How does a small protein get a grip on a surface that mixes greasy side chains with polar ones? Our site, on a bacterial glutathione peroxidase, is built mostly from loops, where a phenylalanine and a tryptophan lie among amides, hydroxyls and backbone groups. A binder has to cover nonpolar surface while replacing the hydrogen bonds that any buried polar group used to make with water.

Here is the target: MSNFYDLSAQTIDGQMVPLSQYKGKVALVVNVASQCGFTPQYKGLEELYRQYRDRGLVILGFPSNDFGAQEPGTAEQIKQFCTSRYDVDFDLFAKIKVKGTEKAEVYRYLTETLKQEVQWNFNKFLVDREGNVTKYYPSTVAPNNSKLIQDLEAML

And here is our starting minibinder, 66 residues long: QETAKEILKRLIDKGLSLEEIRKELLRSVEERGDEADADLRNLAAAAKNPPRFDIPLAEFKNWLEQ

The two are predicted to dock like this:
């Protein structure tokens, strides 16, 4: 019954917000970490956001410590890291679980709908303008990967 | 012409360890220069930091199945 826009999530600043605020946008939802070999993907994600935000893209970053314990910091430390090291200005959320029985509501929807568990840091899900999750990309797919861009452009 | 997926498949089929895969990814991106695709550059960036190049081989295999 529910889709992405029926859900809520806590921002990195501690506020519960409805994801319906993103209604009509294409969302790239990414589980992130500050101490991963793929952490440099923040640069590509920020570049992607700047390129497409005026055409309706949002990027939603969800920190998680579930893989390799590579996000141990507090929300404040995570936010400072992202802004100071990578100039991130897409939306960041509170640190959550993205696997197992305790996974957060957003990731329960994403993974159960596509029947695809998150496998590592920097896994990506595309949500179309109607709030339906449609695509999954593993860590090895860069933010500027041509297939990901093609899929994104088809939804914009 | 060989994609990042094809390179990784070849290395895994040879039975290389994660450390050997790391070194070969770095060689591959260097050999290609401007011809390296985005995914190869992404893998190479991760490969430059050996303590943090700890992605499970299962994740590579999952990607190859797509």

Every structure and every effect on binding here is a computed estimate, presumably a reasonable one, and nothing has been measured.

At the start, the binder's third helix lies against target F38, Q41 and the stretch from S139 to N145. The loop that follows runs past target Q35 to G37, Q70 and W120, and the fourth helix meets target W120 and P138 to V141. Each trial makes substitutions in the binder and is compared with the best design so far, the baseline.

We begin with E35D/N42S, and predicted binding strength is far higher than for the starting design. Binder position 35, in a loop, has no steady target contact with either acid. In the third helix, N42 packed against target F38, Q41 and A142 and hydrogen-bonded to Q41 and the backbone of S139 and T140. Serine keeps only the bond to Q41. Perhaps the smaller side chain lets the helix settle better, but we cannot divide the credit between the substitutions. Both enter the baseline.

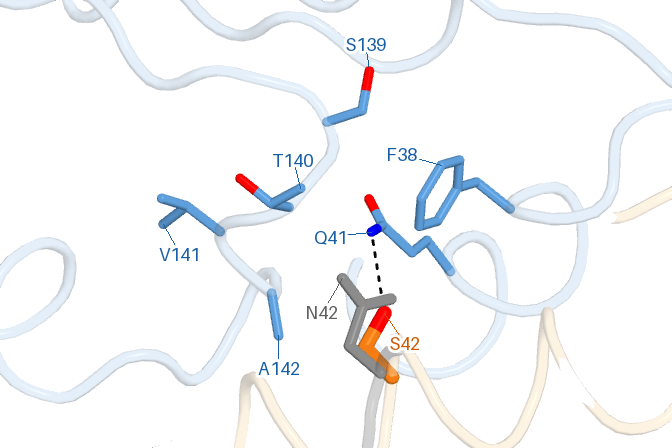
N42S near target F38, Q41 and S139 to A142, with the old side chain gray, the new one orange and target residues blue. Only one of the repeated predictions is pictured each time, with dashes for its possible hydrogen bonds; some don't hold up in repeat predictions, and the text doesn't count them.

Given E59K, the model would expect greatly diminished binding. In the current baseline, this fourth-helix glutamate rests against target Q119. With lysine, the binder has no reliable placement on the target. Reversing the charge also trades a hydrogen-bond acceptor for a donor, which may suit the nearby polar groups poorly. We keep E59.

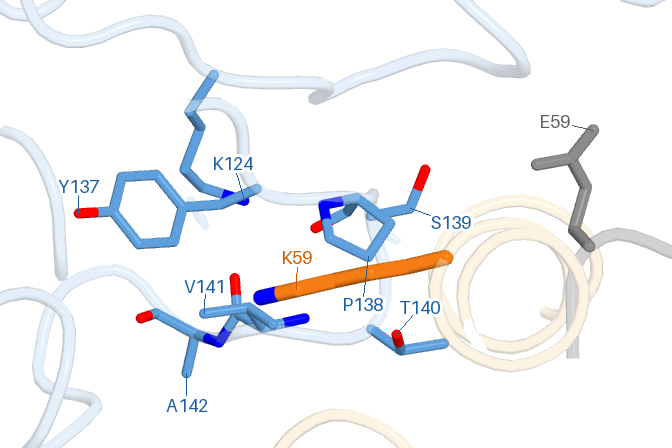
E59K, laid onto the earlier pose, near target K124 and Y137 to A142.

With D39W, predicted binding weakens sharply. From the third helix, D39 hydrogen-bonds to the backbone of target A142 and to N145, which it also packs against. Tryptophan is much larger and cannot accept those bonds, probably the reason no convincing complex emerges. The aspartate stays.

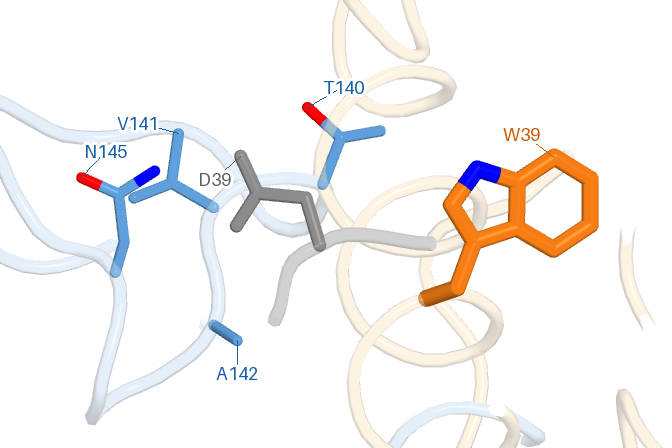
D39W, laid onto the earlier pose, near target T140, V141, A142 and N145.

The predicted effect of V29F on affinity is beneficial. This position is in the binder's second helix, and neither valine nor phenylalanine makes steady contact with the target. Elsewhere, binder E59 gains a hydrogen bond to target S139 and binder Q66 settles against target Y136, while binder L43 loses touch with target T140. The ring may act indirectly, by adjusting how the binder's helices pack. F29 joins the baseline.

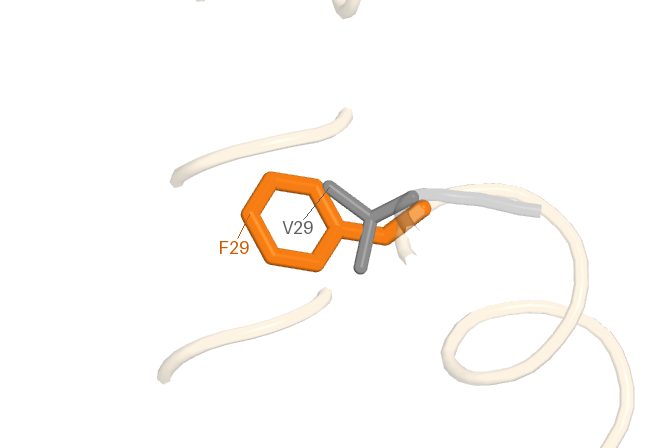
V29F, with no target residue close enough to be drawn.

Next comes A38M/Q66R, and computed affinity falls far below the baseline. Binder A38, in the third helix, sat against target N144, and the terminal Q66 against target Y136. The variant cannot be placed with confidence. Methionine may crowd its spot, or arginine's length and charge may be unwelcome; this pair cannot tell us which. We take neither.

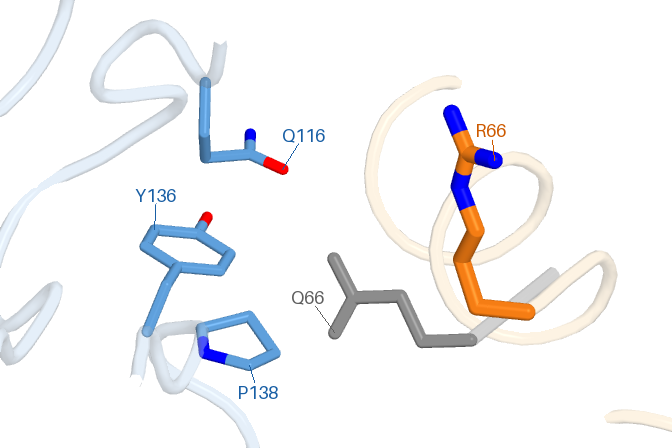
Q66R, laid onto the earlier pose, near target Q116, Y136 and P138.

A58H may leave the binder about as potent as the baseline, by the model's estimate. The alanine, in the fourth helix, had no steady partner, whereas histidine packs against target Q119 and hydrogen-bonds to it. Notice that a new contact need not pay: at an exposed edge, it may simply replace a bond to water. We stay with alanine.

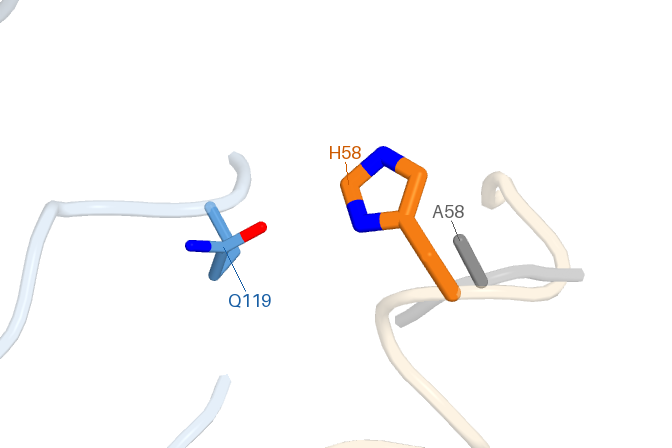
A58H beside target Q119.

Predicted binding strength for I55P is far lower than for the baseline. In the binder's loop, I55 packs against target F38 and W120, and proline touches the same rings. Binder L43 even regains target T140, and binder E59 reaches target P138. The contacts alone do not explain the loss, though proline may fill the space less well or restrict the loop. We keep I55.

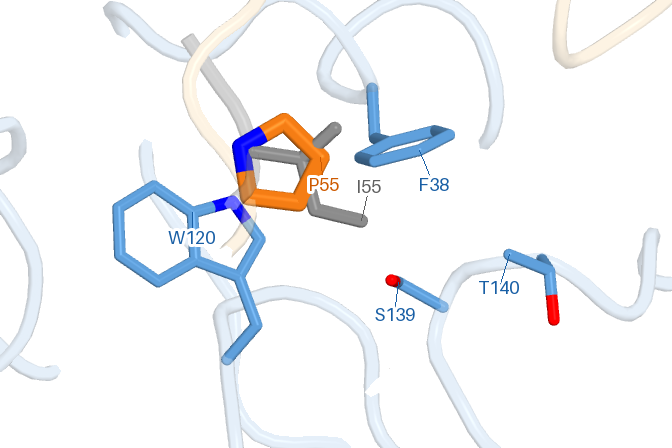
I55P near target F38, W120, S139 and T140.

Given I55S, the model would expect much poorer binding. Where isoleucine lay against target F38 and W120, we now have a small hydroxyl side chain, and the complex becomes uncertain. Taken with proline, this suggests that the position needs isoleucine's particular nonpolar shape. The baseline stands.

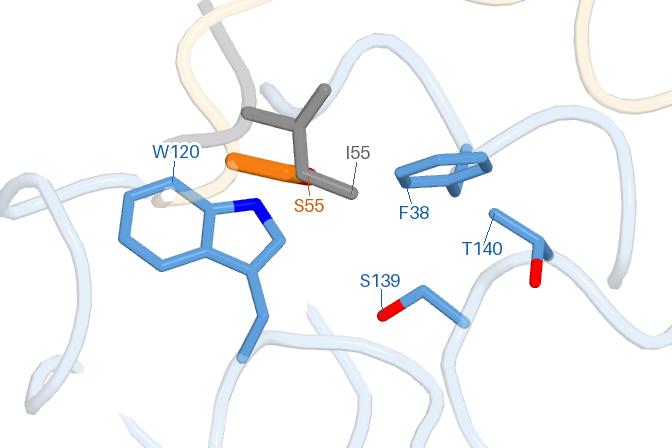
I55S near target F38, W120, S139 and T140.

With S42A/R52N, modelled binding weakens greatly. Binder S42 hydrogen-bonded to target Q41. Binder R52, in the loop, lay along target Q35 and C36, its backbone bonded to that of G37. Alanine removes the hydroxyl and asparagine shortens the reach, and no dependable binding geometry remains. Either change could be responsible, and neither is kept.

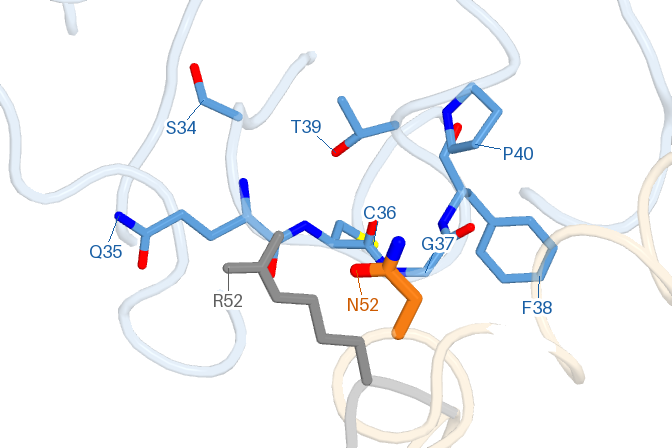
R52N, laid onto the earlier pose, near target S34 to P40.

The expected effect of P56S on affinity is strongly detrimental. The binder's P56 rests on target W120, and with serine the model finds no clear way to dock. Proline both stiffens a loop and offers a ring that stacks well on tryptophan, so serine plausibly gives up shape and packing together. Proline remains.

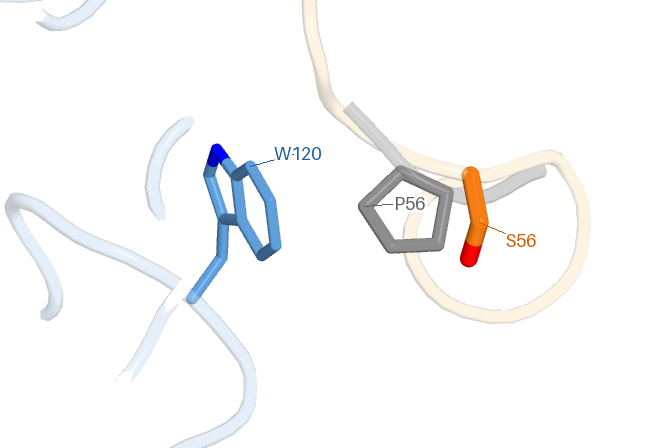
P56S, laid onto the earlier pose, beside target W120.

For the L43M variant, predicted affinity is greatly decreased. Leucine, in the third helix, packs against target F38, but methionine holds no steady contact with the target. Both are hydrophobic, so the likely difference is shape: branched leucine may present a firmer surface to the ring than a flexible chain does. We retain L43.

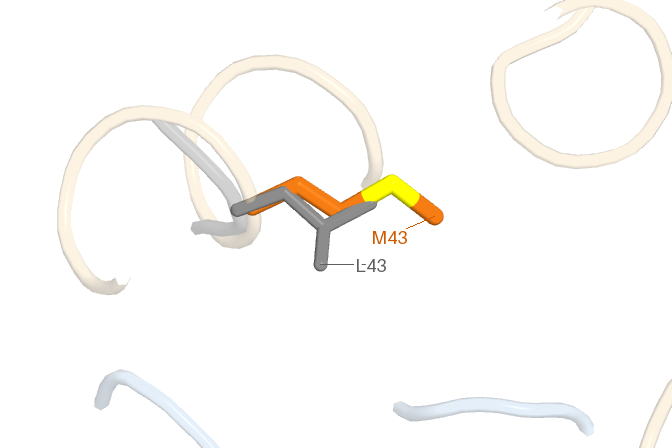
L43M, with the old binder laid onto the new pose and no target residue close enough to be drawn.

I55M/F60H may render the binder far less potent, the prediction says. Methionine keeps target F38 but trades W120 for T140. In the fourth helix, F60 packed on target T140, while histidine only grazes P138 to T140. Binder D39, L43 and D54 pick up target V141, T140 and W120 respectively, and binder Q66 loses target Y136. The interface seems to rearrange into a poorer fit, although we cannot blame either substitution alone. Both are dropped.

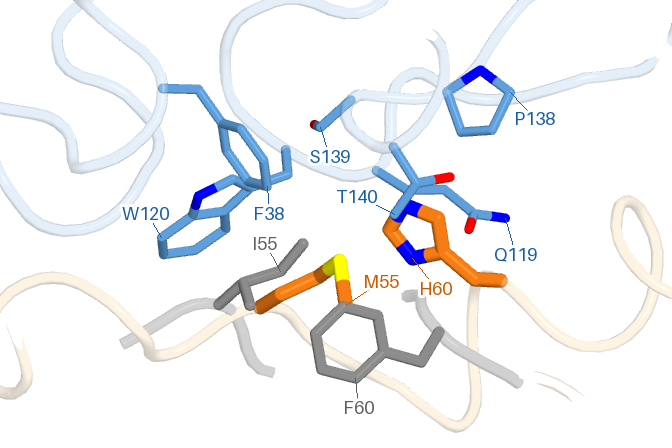
I55M/F60H near target F38, Q119, W120 and P138 to T140.

Binding strength for A38L is predicted to be far below the baseline. Alanine sits against target N144, and with leucine the binder finds no trustworthy position. This time the change at 38 is isolated, and it agrees with the earlier methionine pair: there seems to be little room for a large greasy side chain against this polar loop. A38 stays.

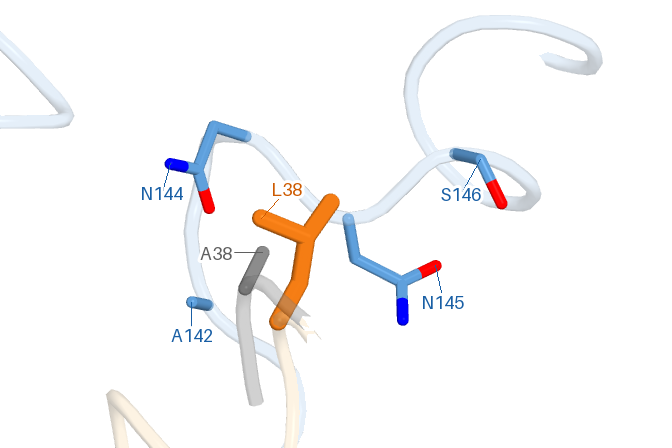
A38L near target A142, N144, N145 and S146.

Given P56R, the model would expect severely diminished binding. Arginine can stack on tryptophan in principle, yet when it replaces the proline on target W120, the docking becomes unreliable. Small serine and long arginine now give the same result, pointing to proline's compact, rigid ring as the likely requirement. The baseline is unchanged.

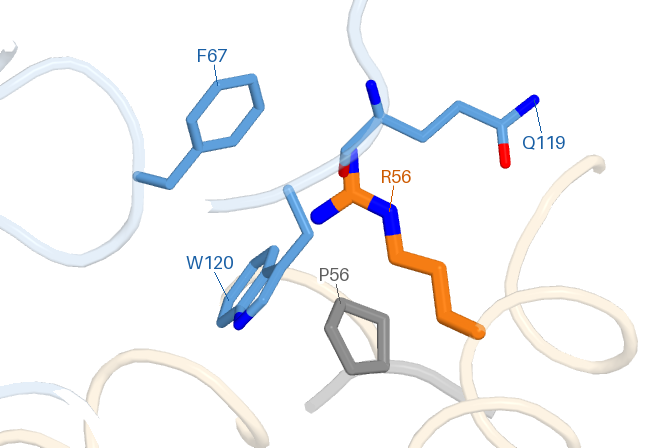
P56R near target F67, Q119 and W120.

With D39Q/D54F, predicted binding drops steeply. Binder D39 hydrogen-bonded to target N145 and the A142 backbone, and binder D54, in the loop, to target Q70. Glutamine is longer and neutral, phenylalanine cannot make the bond at all, and no credible complex results. We cannot separate the two effects, and both aspartates stay.

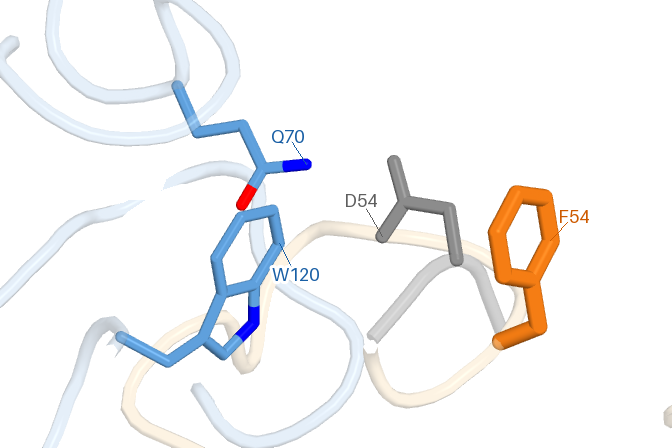
D54F, laid onto the earlier pose, near target Q70 and W120.

The computed effect of D39K/E59Y on affinity is heavily detrimental. Lysine cannot accept the bonds that binder D39 took from target A142 and N145. Binder E59, in this baseline, packs on target W120 and hydrogen-bonds to N123 and to both side chain and backbone of S139, a setting tyrosine may be too bulky for. The binder's placement becomes doubtful. Each position has already proved sensitive alone, so either could account for this, and we keep both acids.

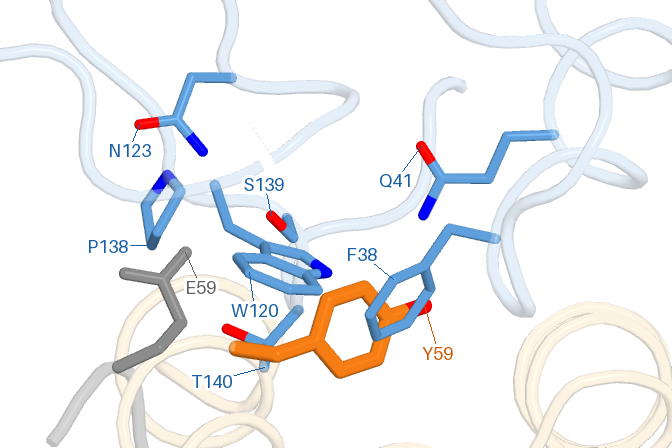
E59Y, laid onto the earlier pose, near target W120, N123 and P138 to T140.

For the W63Y variant, predicted affinity is increased over the baseline. From the fourth helix, tyrosine covers target P138, T140 and V141, just as tryptophan did. Around it, binder D39 gains packing on target V141, L43 on T140 and A45 on P40. Meanwhile binder D39 stops packing on target N145, I55 on W120 and F60 on T140. The smaller ring may let the third helix seat more comfortably. Y63 goes into the baseline.

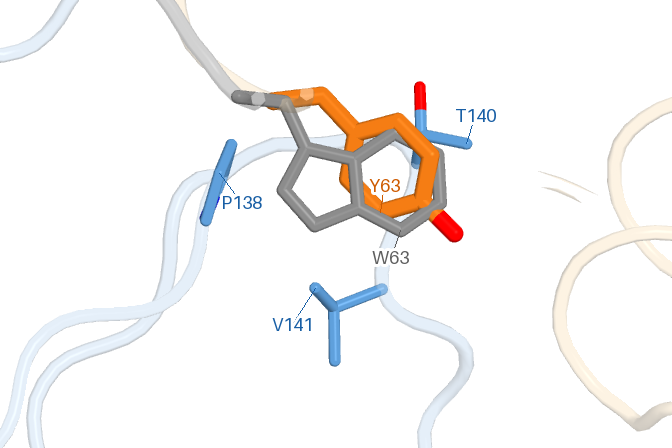
W63Y against target P138, T140 and V141.

A46N/E59M may make the binder much less potent in the prediction. Binder A46, in the third helix, fits against target G37 and F38, while binder E59 packs on target W120 and S139 and hydrogen-bonds to the latter. The variant has no well-defined docked arrangement. Asparagine may crowd a close approach, and methionine lacks the carboxylate, but their shares are unknown. Neither is adopted.

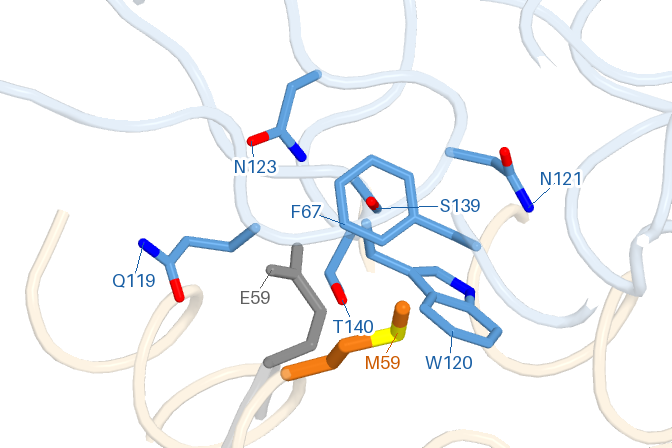
E59M, laid onto the earlier pose, near target W120, N123, S139 and T140.

Predicted binding strength for D54L is lower than for the baseline. The loop aspartate's hydrogen bond to target Q70 gives way to leucine packing on target W120. Binder D39 regains packing on target N145, but binder N62 comes off target P138 and binder Q66 loses a hydrogen bond to target Q116. The added greasy contact apparently does not repay what is lost, which also fits the earlier pair containing D54F. We keep D54.

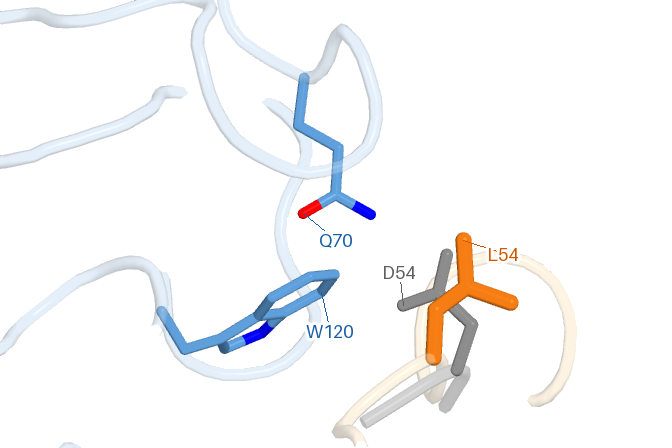
D54L near target Q70 and W120.

Our best design, then, carries V29F/E35D/N42S/W63Y. It is predicted to bind far better than the start, with a confidently modelled interface.

Its sequence is: QETAKEILKRLIDKGLSLEEIRKELLRSFEERGDDADADLRSLAAAAKNPPRFDIPLAEFKNYLEQ

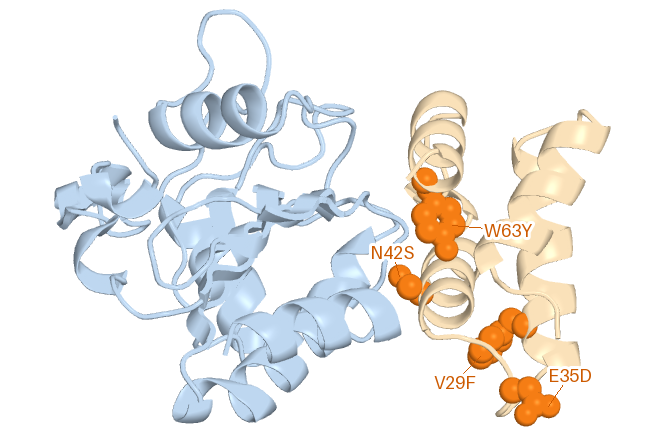
The final complex, with the target pale blue, the binder pale orange and side chains that differ from the start as orange spheres.

So what does this target want from a binder? Around target F38 and W120, the predictions favor nonpolar side chains of particular shapes: leucine at binder position 43, isoleucine at 55 and proline at 56. Over target P138, T140 and V141, they prefer tyrosine to tryptophan at 63. For the polar groups they favor acids, with binder D39 at target A142 and N145, binder D54 at target Q70 and binder E59 at target S139.

Where the third helix comes close, small residues are favored, most clearly alanine at binder position 38. Binder S42, A46, R52, F60 and Q66 are worth keeping too, though the evidence for each comes from paired substitutions. Away from the interface, phenylalanine at 29 appears to help indirectly.

The predictions warn against adding bulk at 38 or 39, reversing the charge at 59, and assuming that one hydrophobic side chain can stand in for another. On this surface, they favor a close fit over simply adding contacts.